Minibinder variants against a TusD homolog

The target is the sulfurtransferase TusD homolog from Alteromonadaceae.

Target sequence: MARFSIIVTSASLDSQGCYSAYRFTQTAITNGHQISGVFFYQSGVNIANTFQTMLSDELALYPKWVDLANEHKIPLQVCVTAANRRGIISEQDAIQNDTPELFNLKPPFQSVGIGELVSMLNESDRSIQF

Starting binder sequence: MTKEDAKEGIKEMKKIAKKEPMDYAMYLALLLLSEKYGAKSAAAIESPDGQSIRLEFYFKNGEKIVGIVDKDGNLEAEVYGLHN

This is the structural model for those sequences.
């Protein structure tokens, strides 16, 4: 039994990285392993975009991640810098931008800094990047 | 990691690749090398055409195993960082 950190860096149509990350996480749990958290970085932050889910819900992994995280109490952490750069905005940041209705990042996905990634890795035995 | 462990790990991954579809073989290989053989970190990189997956495993003393699994059940792997 090992404790894994999952890092998701891709969500593009040319890559299955996000889907592979979801399936690995599910498989690890089924095999009795623990998940410290899932950190969405680079293009992977796009998975948390609620607007993207409404545009192509059959291709979105959003509800799958939400269900898995809620069932197993897995933190879903989104790099704030990568997200903001890509138009993925938390409610708190929307308020700070004086556009309080313009946000597309919601719980259980949490906008976090790089310090949270370091903490997650320190609590883990293994890390897998997708 | 020893040379014997690396050879045995690769042998086990090849058996998995022969028995399981490529995507599930990837998941099992990631678990096997991380749990049983102690890889500290790993990466899974799908080819652009979706026909193969490159698996990279990093061990604590700088050893590295790189494997490629395809949809036909083939897995080829090489070991780096062991003195040969």
């Amino acid at each position: 039994m090992a404790r894994f950190s999952i890092i998701v860096t891709s969500a593009s149509l040319d890559s299955q990285g996000c889907y592979s990350a979801y399936r690995f996480t599910q498989t690890a749990i089924t095999n009795g392993h623990q998940i410290s958290g899932v950190f969405f970085y680079q293009s992977g932050v796009n998975i948390a975009n609620t607007f993207q889910t409404m545009l192509s819900d059959e291709l979105a992994l959003y509800p799958k991640w939400v269900d898995l995280a809620n069932e197993h109490k897995i933190p879903l952490q989104v790099c704030v810098t990568a997200a903001n750069r890509r138009g993925i905005i938390s409610e708190q940041d929307a308020i700070q931008n004086d556009t309080p209705e313009l946000f597309n990042l919601k719980p259980p996905f949490q906008s976090v800094g790089i310090g949270e990634l370091v903490s997650m890795l320190n609590e883990s035995d293994r890390s897998i990047q997708f | 990691m020893t040379k014997e462990d690396a050879k045995e790990g690769i042998k086990e991954m090849k058996k998995i690749a022969k028995k399981e579809p490529m995507d599930y073989a990837m998941y099992l290989a990631l678990l096997l090398l991380s749990e049983k053989y102690g890889a500290k970190s790993a990466a899974a990189i799908e080819s652009p055409d979706g026909q193969s997956i490159r698996l990279e495993f990093y061990f604590k003393n700088g050893e590295k195993i790189v494997g490629i699994v395809d949809k036909d059940g083939n897995l080829e792997a090489e070991v780096y960082g062991l003195h040969n």

All structures and binding outcomes described here are computed predictions, not measurements.

Trial 1. Replacing binder Tyr27 with Lys makes little difference in silico, so the start remains the working design. Tyr27, on helix 2, lies against target Ser20, Arg23 and Phe24, whereas Lys only grazes target Thr27. The contacts do not explain why this loss is tolerated.

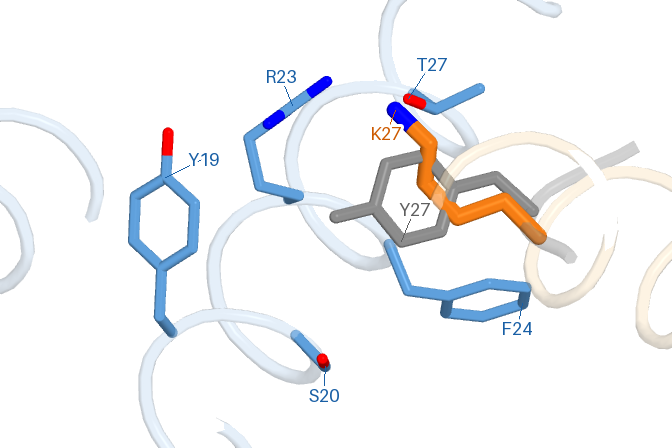
Tyr27 to Lys, with the old side chain gray, the new one orange, and target residues including Ser20, Arg23, Phe24 and Thr27 blue. These views use one predicted model apiece and draw its polar contacts as dashes; the text counts only contacts that most of the models share.

Trial 2. Ala42 to Gln, in binder strand 1, greatly underperforms the working design in silico. Ala42 forms backbone hydrogen bonds with target Ser127 and Gln129, and the variant has no reliable predicted placement. A long polar side chain may fit poorly where these strands pair.

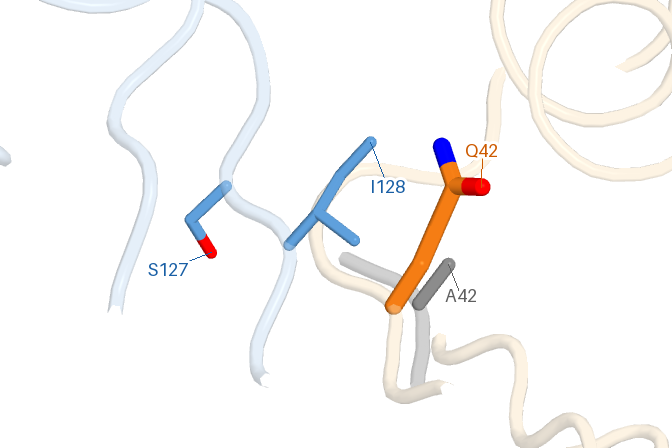
Ala42 to Gln beside target Ser127 and Ile128.

Trial 3. Together, Tyr24 to Asp and Ala43 to Ile outperform in silico, and both are carried forward. On helix 2, Tyr24 has no consistent partner, but Asp forms a salt bridge with target Arg23. Strand residue 43 only brushes target Gln129 either way, while binder Met26 gains contact with target Phe130. Charge pairing is a plausible cause, although neither replacement is tested alone.

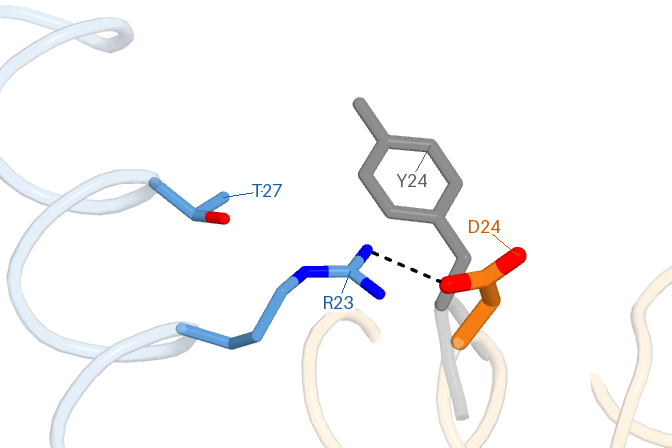
Tyr24 to Asp with target Arg23 and Thr27.

Trial 4. Combining Tyr27 to Arg with Ala42 to Arg underperforms severely in silico. The original residues engage the target's helix and strand respectively, but the variant cannot be placed with confidence. The resemblance to trial 2 suggests trouble at position 42, without excluding an effect of Arg27.

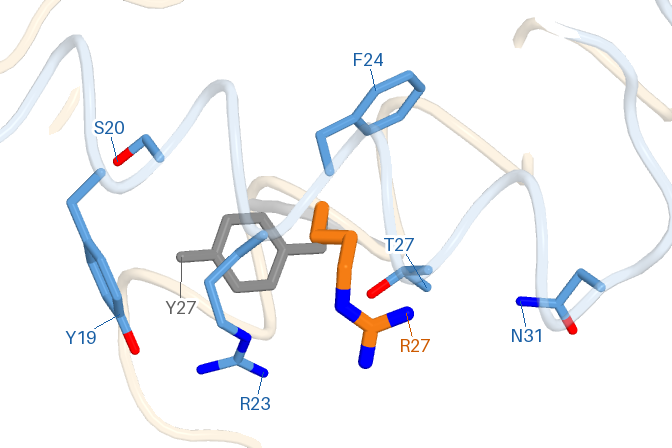
Tyr27 to Arg, overlaid on the earlier design's pose, near target Arg23, Phe24 and Thr27.

Trial 5. The variant with Leu31 to His and Ser41 to Asn underperforms in silico. Leu31, on helix 2, meets target Phe4, Phe24 and Ala28; His exchanges Phe4 for Thr27. On the strand, Asn41 turns a faint contact with target Ser127 into a hydrogen bond, while binder Ser34 stops packing against target Arg126.

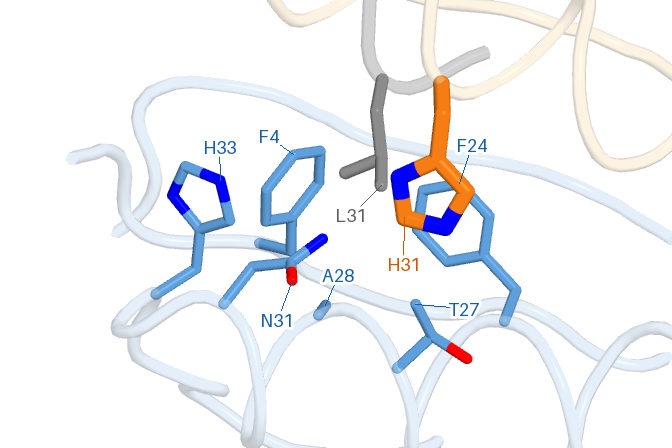
Leu31 to His among target Phe4, Phe24, Thr27 and Ala28.

Trial 6. Made alone, Leu31 to His also underperforms in silico. Contact with target Phe4 again disappears, and binder Met26, Tyr27 and Ser34 each lose some packing, although Tyr27 gains a hydrogen bond to target Thr27. This largely nonpolar patch probably suits leucine better than a polar ring.

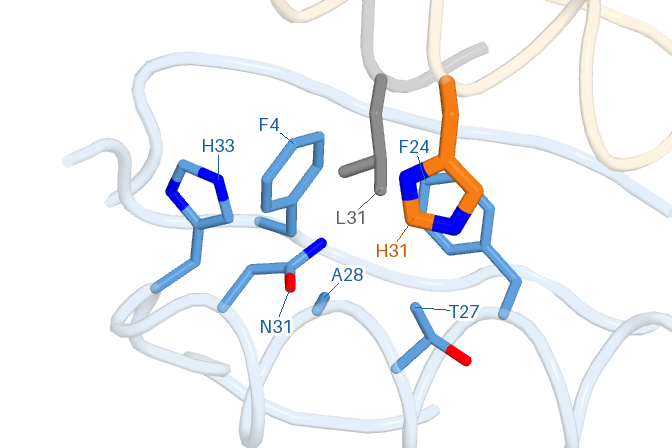
Leu31 to His with target Phe4, Phe24, Ala28 and His33.

Trial 7. In silico, Met26 to Arg on helix 2 underperforms the working design. Met rests against target Ser20 and Phe130, whereas Arg finds no lasting partner. A flexible nonpolar side chain seems a better match for this surface than a charged one.

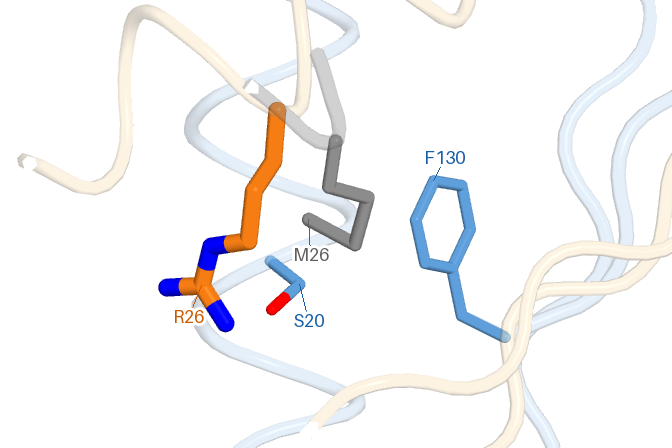
Met26 to Arg near target Ser20 and Phe130.

Trial 8. Leu31 to Asp, paired with Gly38 to Ser, underperforms in silico. Asp hydrogen-bonds to target His33 but gives up leucine's packing against Phe4, Phe24 and Ala28. Loop residue 38 only skims target Arg126 before and after, so lost hydrophobic contact is the likelier explanation.

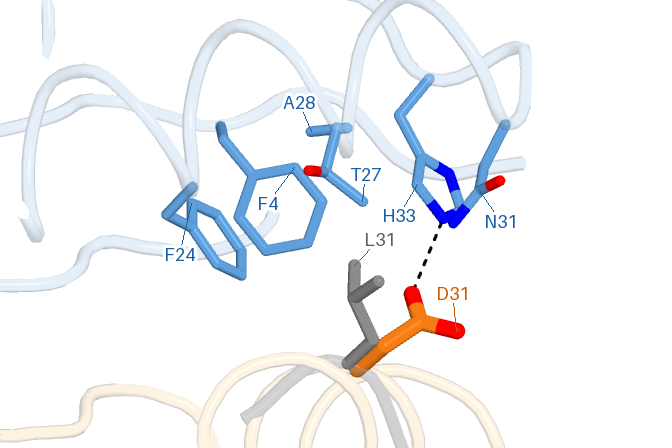
Leu31 to Asp among target Phe4, Phe24, Ala28 and His33.

Trial 9. Ala39 to Tyr, in the loop before strand 1, outperforms by a wide margin in silico and joins the working design. Tyr keeps the backbone hydrogen bond to target Arg126 and adds packing against Arg126 and Ile128. Binder Ser34 and Gly38 gain hydrogen bonds to that arginine, although Met26 loses target Phe130. The ring may both cover the target strand and steady the loop.

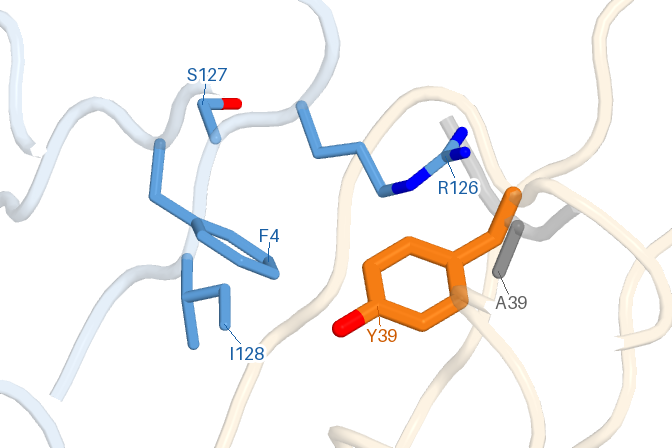
Ala39 to Tyr beside target Phe4, Arg126 and Ile128.

Trial 10. With Ser34 to Glu and Pro48 to Ser, the binder underperforms sharply in silico. On helix 2, Glu34 trades serine's hydrogen bonds with target Arg126 for a salt bridge, and binder Gly38 loses its bond to the same residue. Loop position 48 has no stable contact either way. The longer side chain may disturb the arrangement around Arg126 despite its complementary charge.

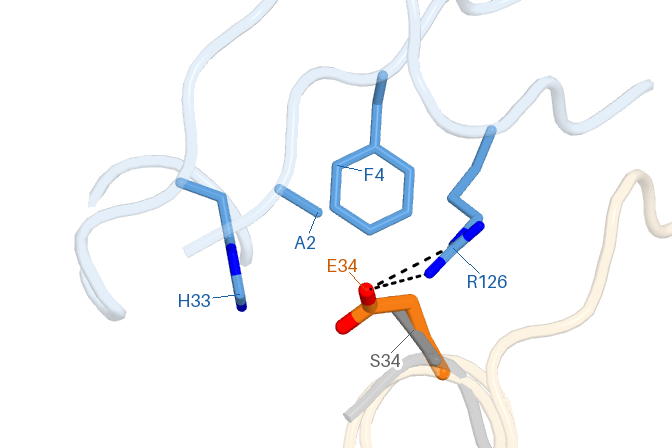
Ser34 to Glu with target Ala2, Phe4 and Arg126.

Trial 11. Ala42 to Ile plus Ala44 to Val roughly matches the working design in silico and is not retained. Both strand residues keep their backbone pairing, and Val44 reaches target Ile128 as well as Phe130. The binder shifts, however, and its Leu30 loses target Phe24 and Ile128, so gains and losses may cancel.

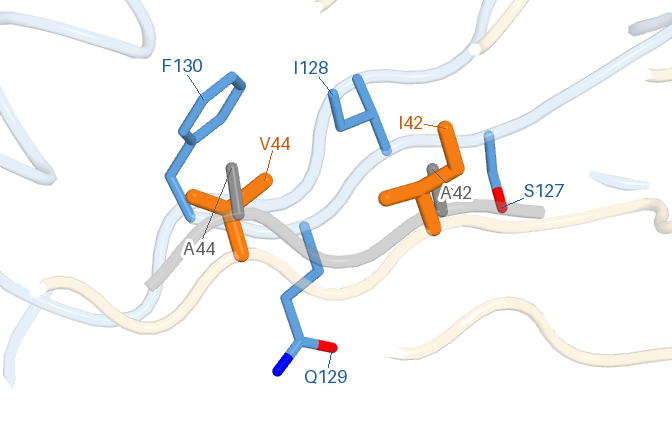
Ala42 to Ile and Ala44 to Val along target Ser127 through Phe130.

Trial 12. Ser34 to Gln with Ala44 to Arg greatly underperforms in silico. Arg44 preserves alanine's contacts with target Gln129 and Phe130. Gln34 still hydrogen-bonds to target Arg126, but the backbone bonds from binder residues 34 and 38 to it vanish, as does Tyr39's packing on it. Crowding at position 34 would fit trial 10, though neither trial isolates it.

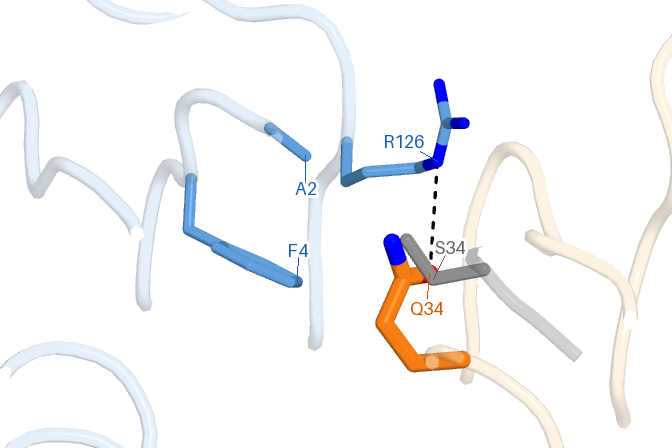
Ser34 to Gln near target Ala2, Phe4 and Arg126.

Trial 13. Changing Ile43 to Ser leaves performance in silico about level, and Ile stays. Ser rests against target Gln129, which Ile only brushes. Tolerance of such different side chains suggests that this strand position contributes little.

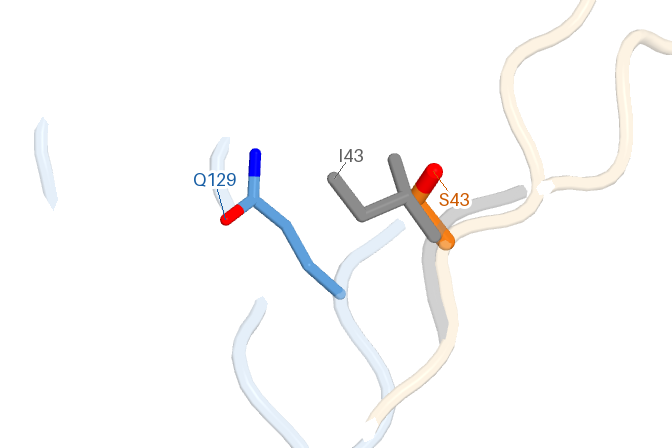
Ile43 to Ser beside target Gln129.

Trial 14. Tyr27 to Ile outperforms the working design in silico and is kept. Ile maintains contact with target Arg23 and Phe24 while exchanging Ser20 for Thr27. A compact, branched hydrophobic group may sit better on this target helix than either tyrosine or lysine.

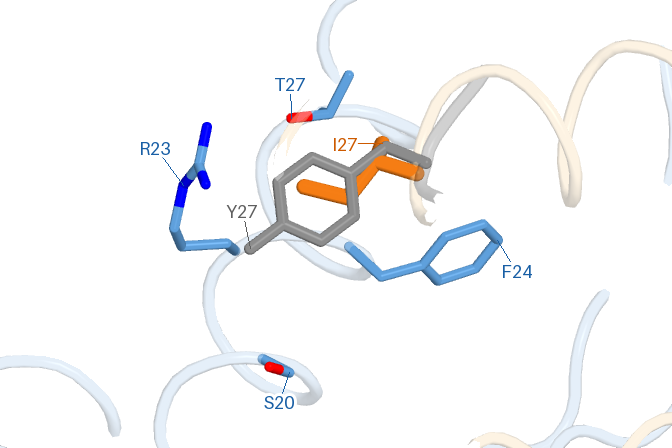
Tyr27 to Ile with target Ser20, Arg23, Phe24 and Thr27.

Trial 15. The helix 2 replacements Asp24 to Leu and Leu30 to Pro together underperform heavily in silico. The salt bridge to target Arg23 is lost, and Pro30 retains target Phe24 and Ile128 but not Phe130. Proline may also strain the helix; these effects cannot be separated here.

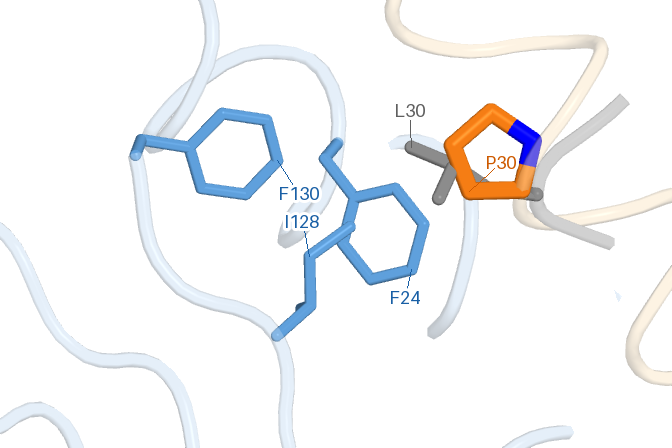
Leu30 to Pro among target Phe24, Ile128 and Phe130.

Trial 16. In silico, Tyr39 to Ile combined with Ala42 to Ser underperforms by a large margin. Ile39 still touches target Arg126 but loses the backbone bond to it and the contact with Ile128. Binder Ser34 and Gly38 also lose hydrogen bonds to Arg126. Ser42 keeps alanine's contacts, which points tentatively to the loop replacement.

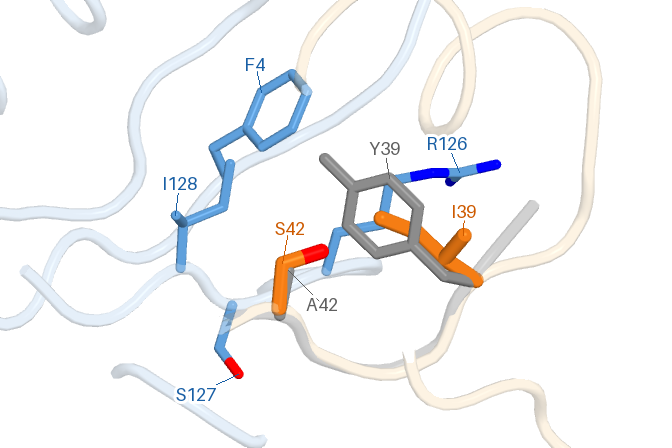
Tyr39 to Ile and Ala42 to Ser near target Arg126, Ser127 and Ile128.

Trial 17. On its own, Tyr39 to Lys strongly underperforms in silico. The backbone bond to target Arg126 survives, but packing on Arg126 and Ile128 disappears, along with the hydrogen bonds gained in trial 9. Charge repulsion may contribute, yet uncharged Ala and Ile also lack those bonds, suggesting that the aromatic side chain itself matters.

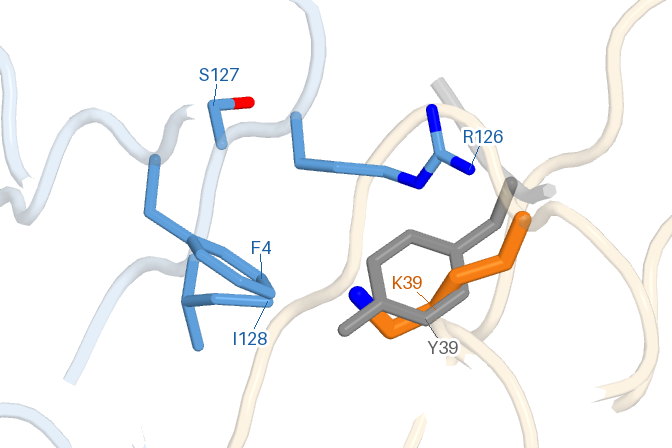
Tyr39 to Lys beside target Phe4, Arg126 and Ile128.

Trial 18. A variant carrying Lys11 to Leu and Met26 to Asp underperforms severely in silico. Position 11, on helix 1, has no persistent target contact in either form. Met26 touches target Ser20 and Phe130 in the working design, whereas Asp holds neither, and the binder adopts a different pose. As in trial 7, charge at position 26 may be unfavorable, though Leu11 could contribute.

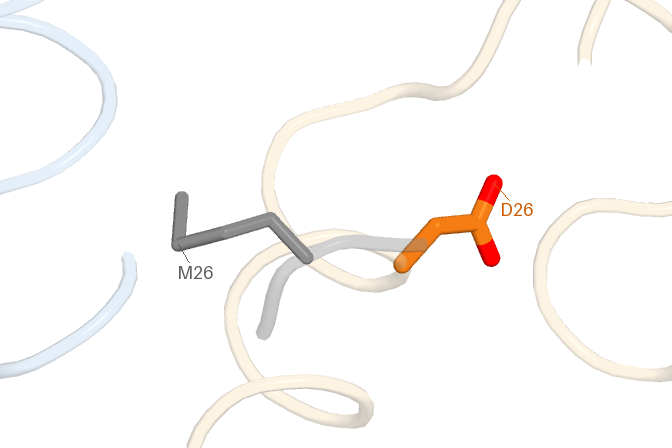
Met26 to Asp, with the old binder overlaid on the new pose and no target residue near enough to draw.

The best design overall is that of trial 14, which far outperforms the start in silico and has a confidently predicted interface. It carries Tyr24 to Asp, Tyr27 to Ile, Ala39 to Tyr and Ala43 to Ile.

Final binder sequence: MTKEDAKEGIKEMKKIAKKEPMDDAMILALLLLSEKYGYKSAIAIESPDGQSIRLEFYFKNGEKIVGIVDKDGNLEAEVYGLHN

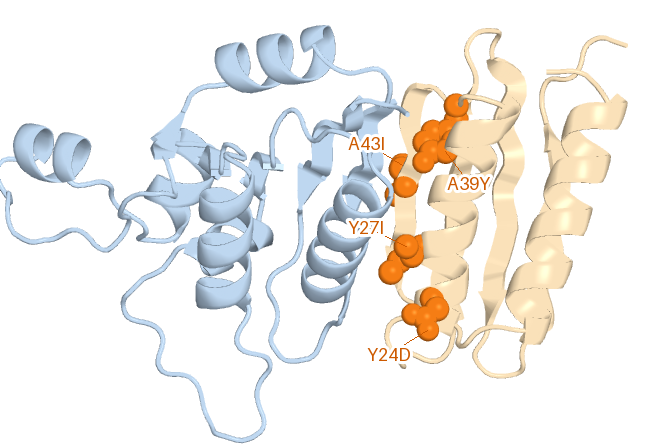
The final complex, with the target pale blue, the binder pale orange and side chains that differ from the start as orange spheres.

The predictions favor a binder that lays a hydrophobic helix face across target Phe24, Ala28, Ile128 and Phe130, using Met26, Ile27, Leu30 and Leu31, probably helped by Asp24 opposite target Arg23. Alongside it, binder residues 40, 42 and 44 pair through their backbones with target Ser127 and Gln129; alanine suffices at 42 and 44, and branched nonpolar residues are tolerated. Around target Arg126, the preferred arrangement is a small Ser34 and an aromatic Tyr39, with Gly38 adding a backbone bond. The predictions disfavor charge at 26, polar residues at 31, long polar side chains at 42 and loss of the ring at 39. Paired replacements also caution against longer side chains at 34 and proline at 30.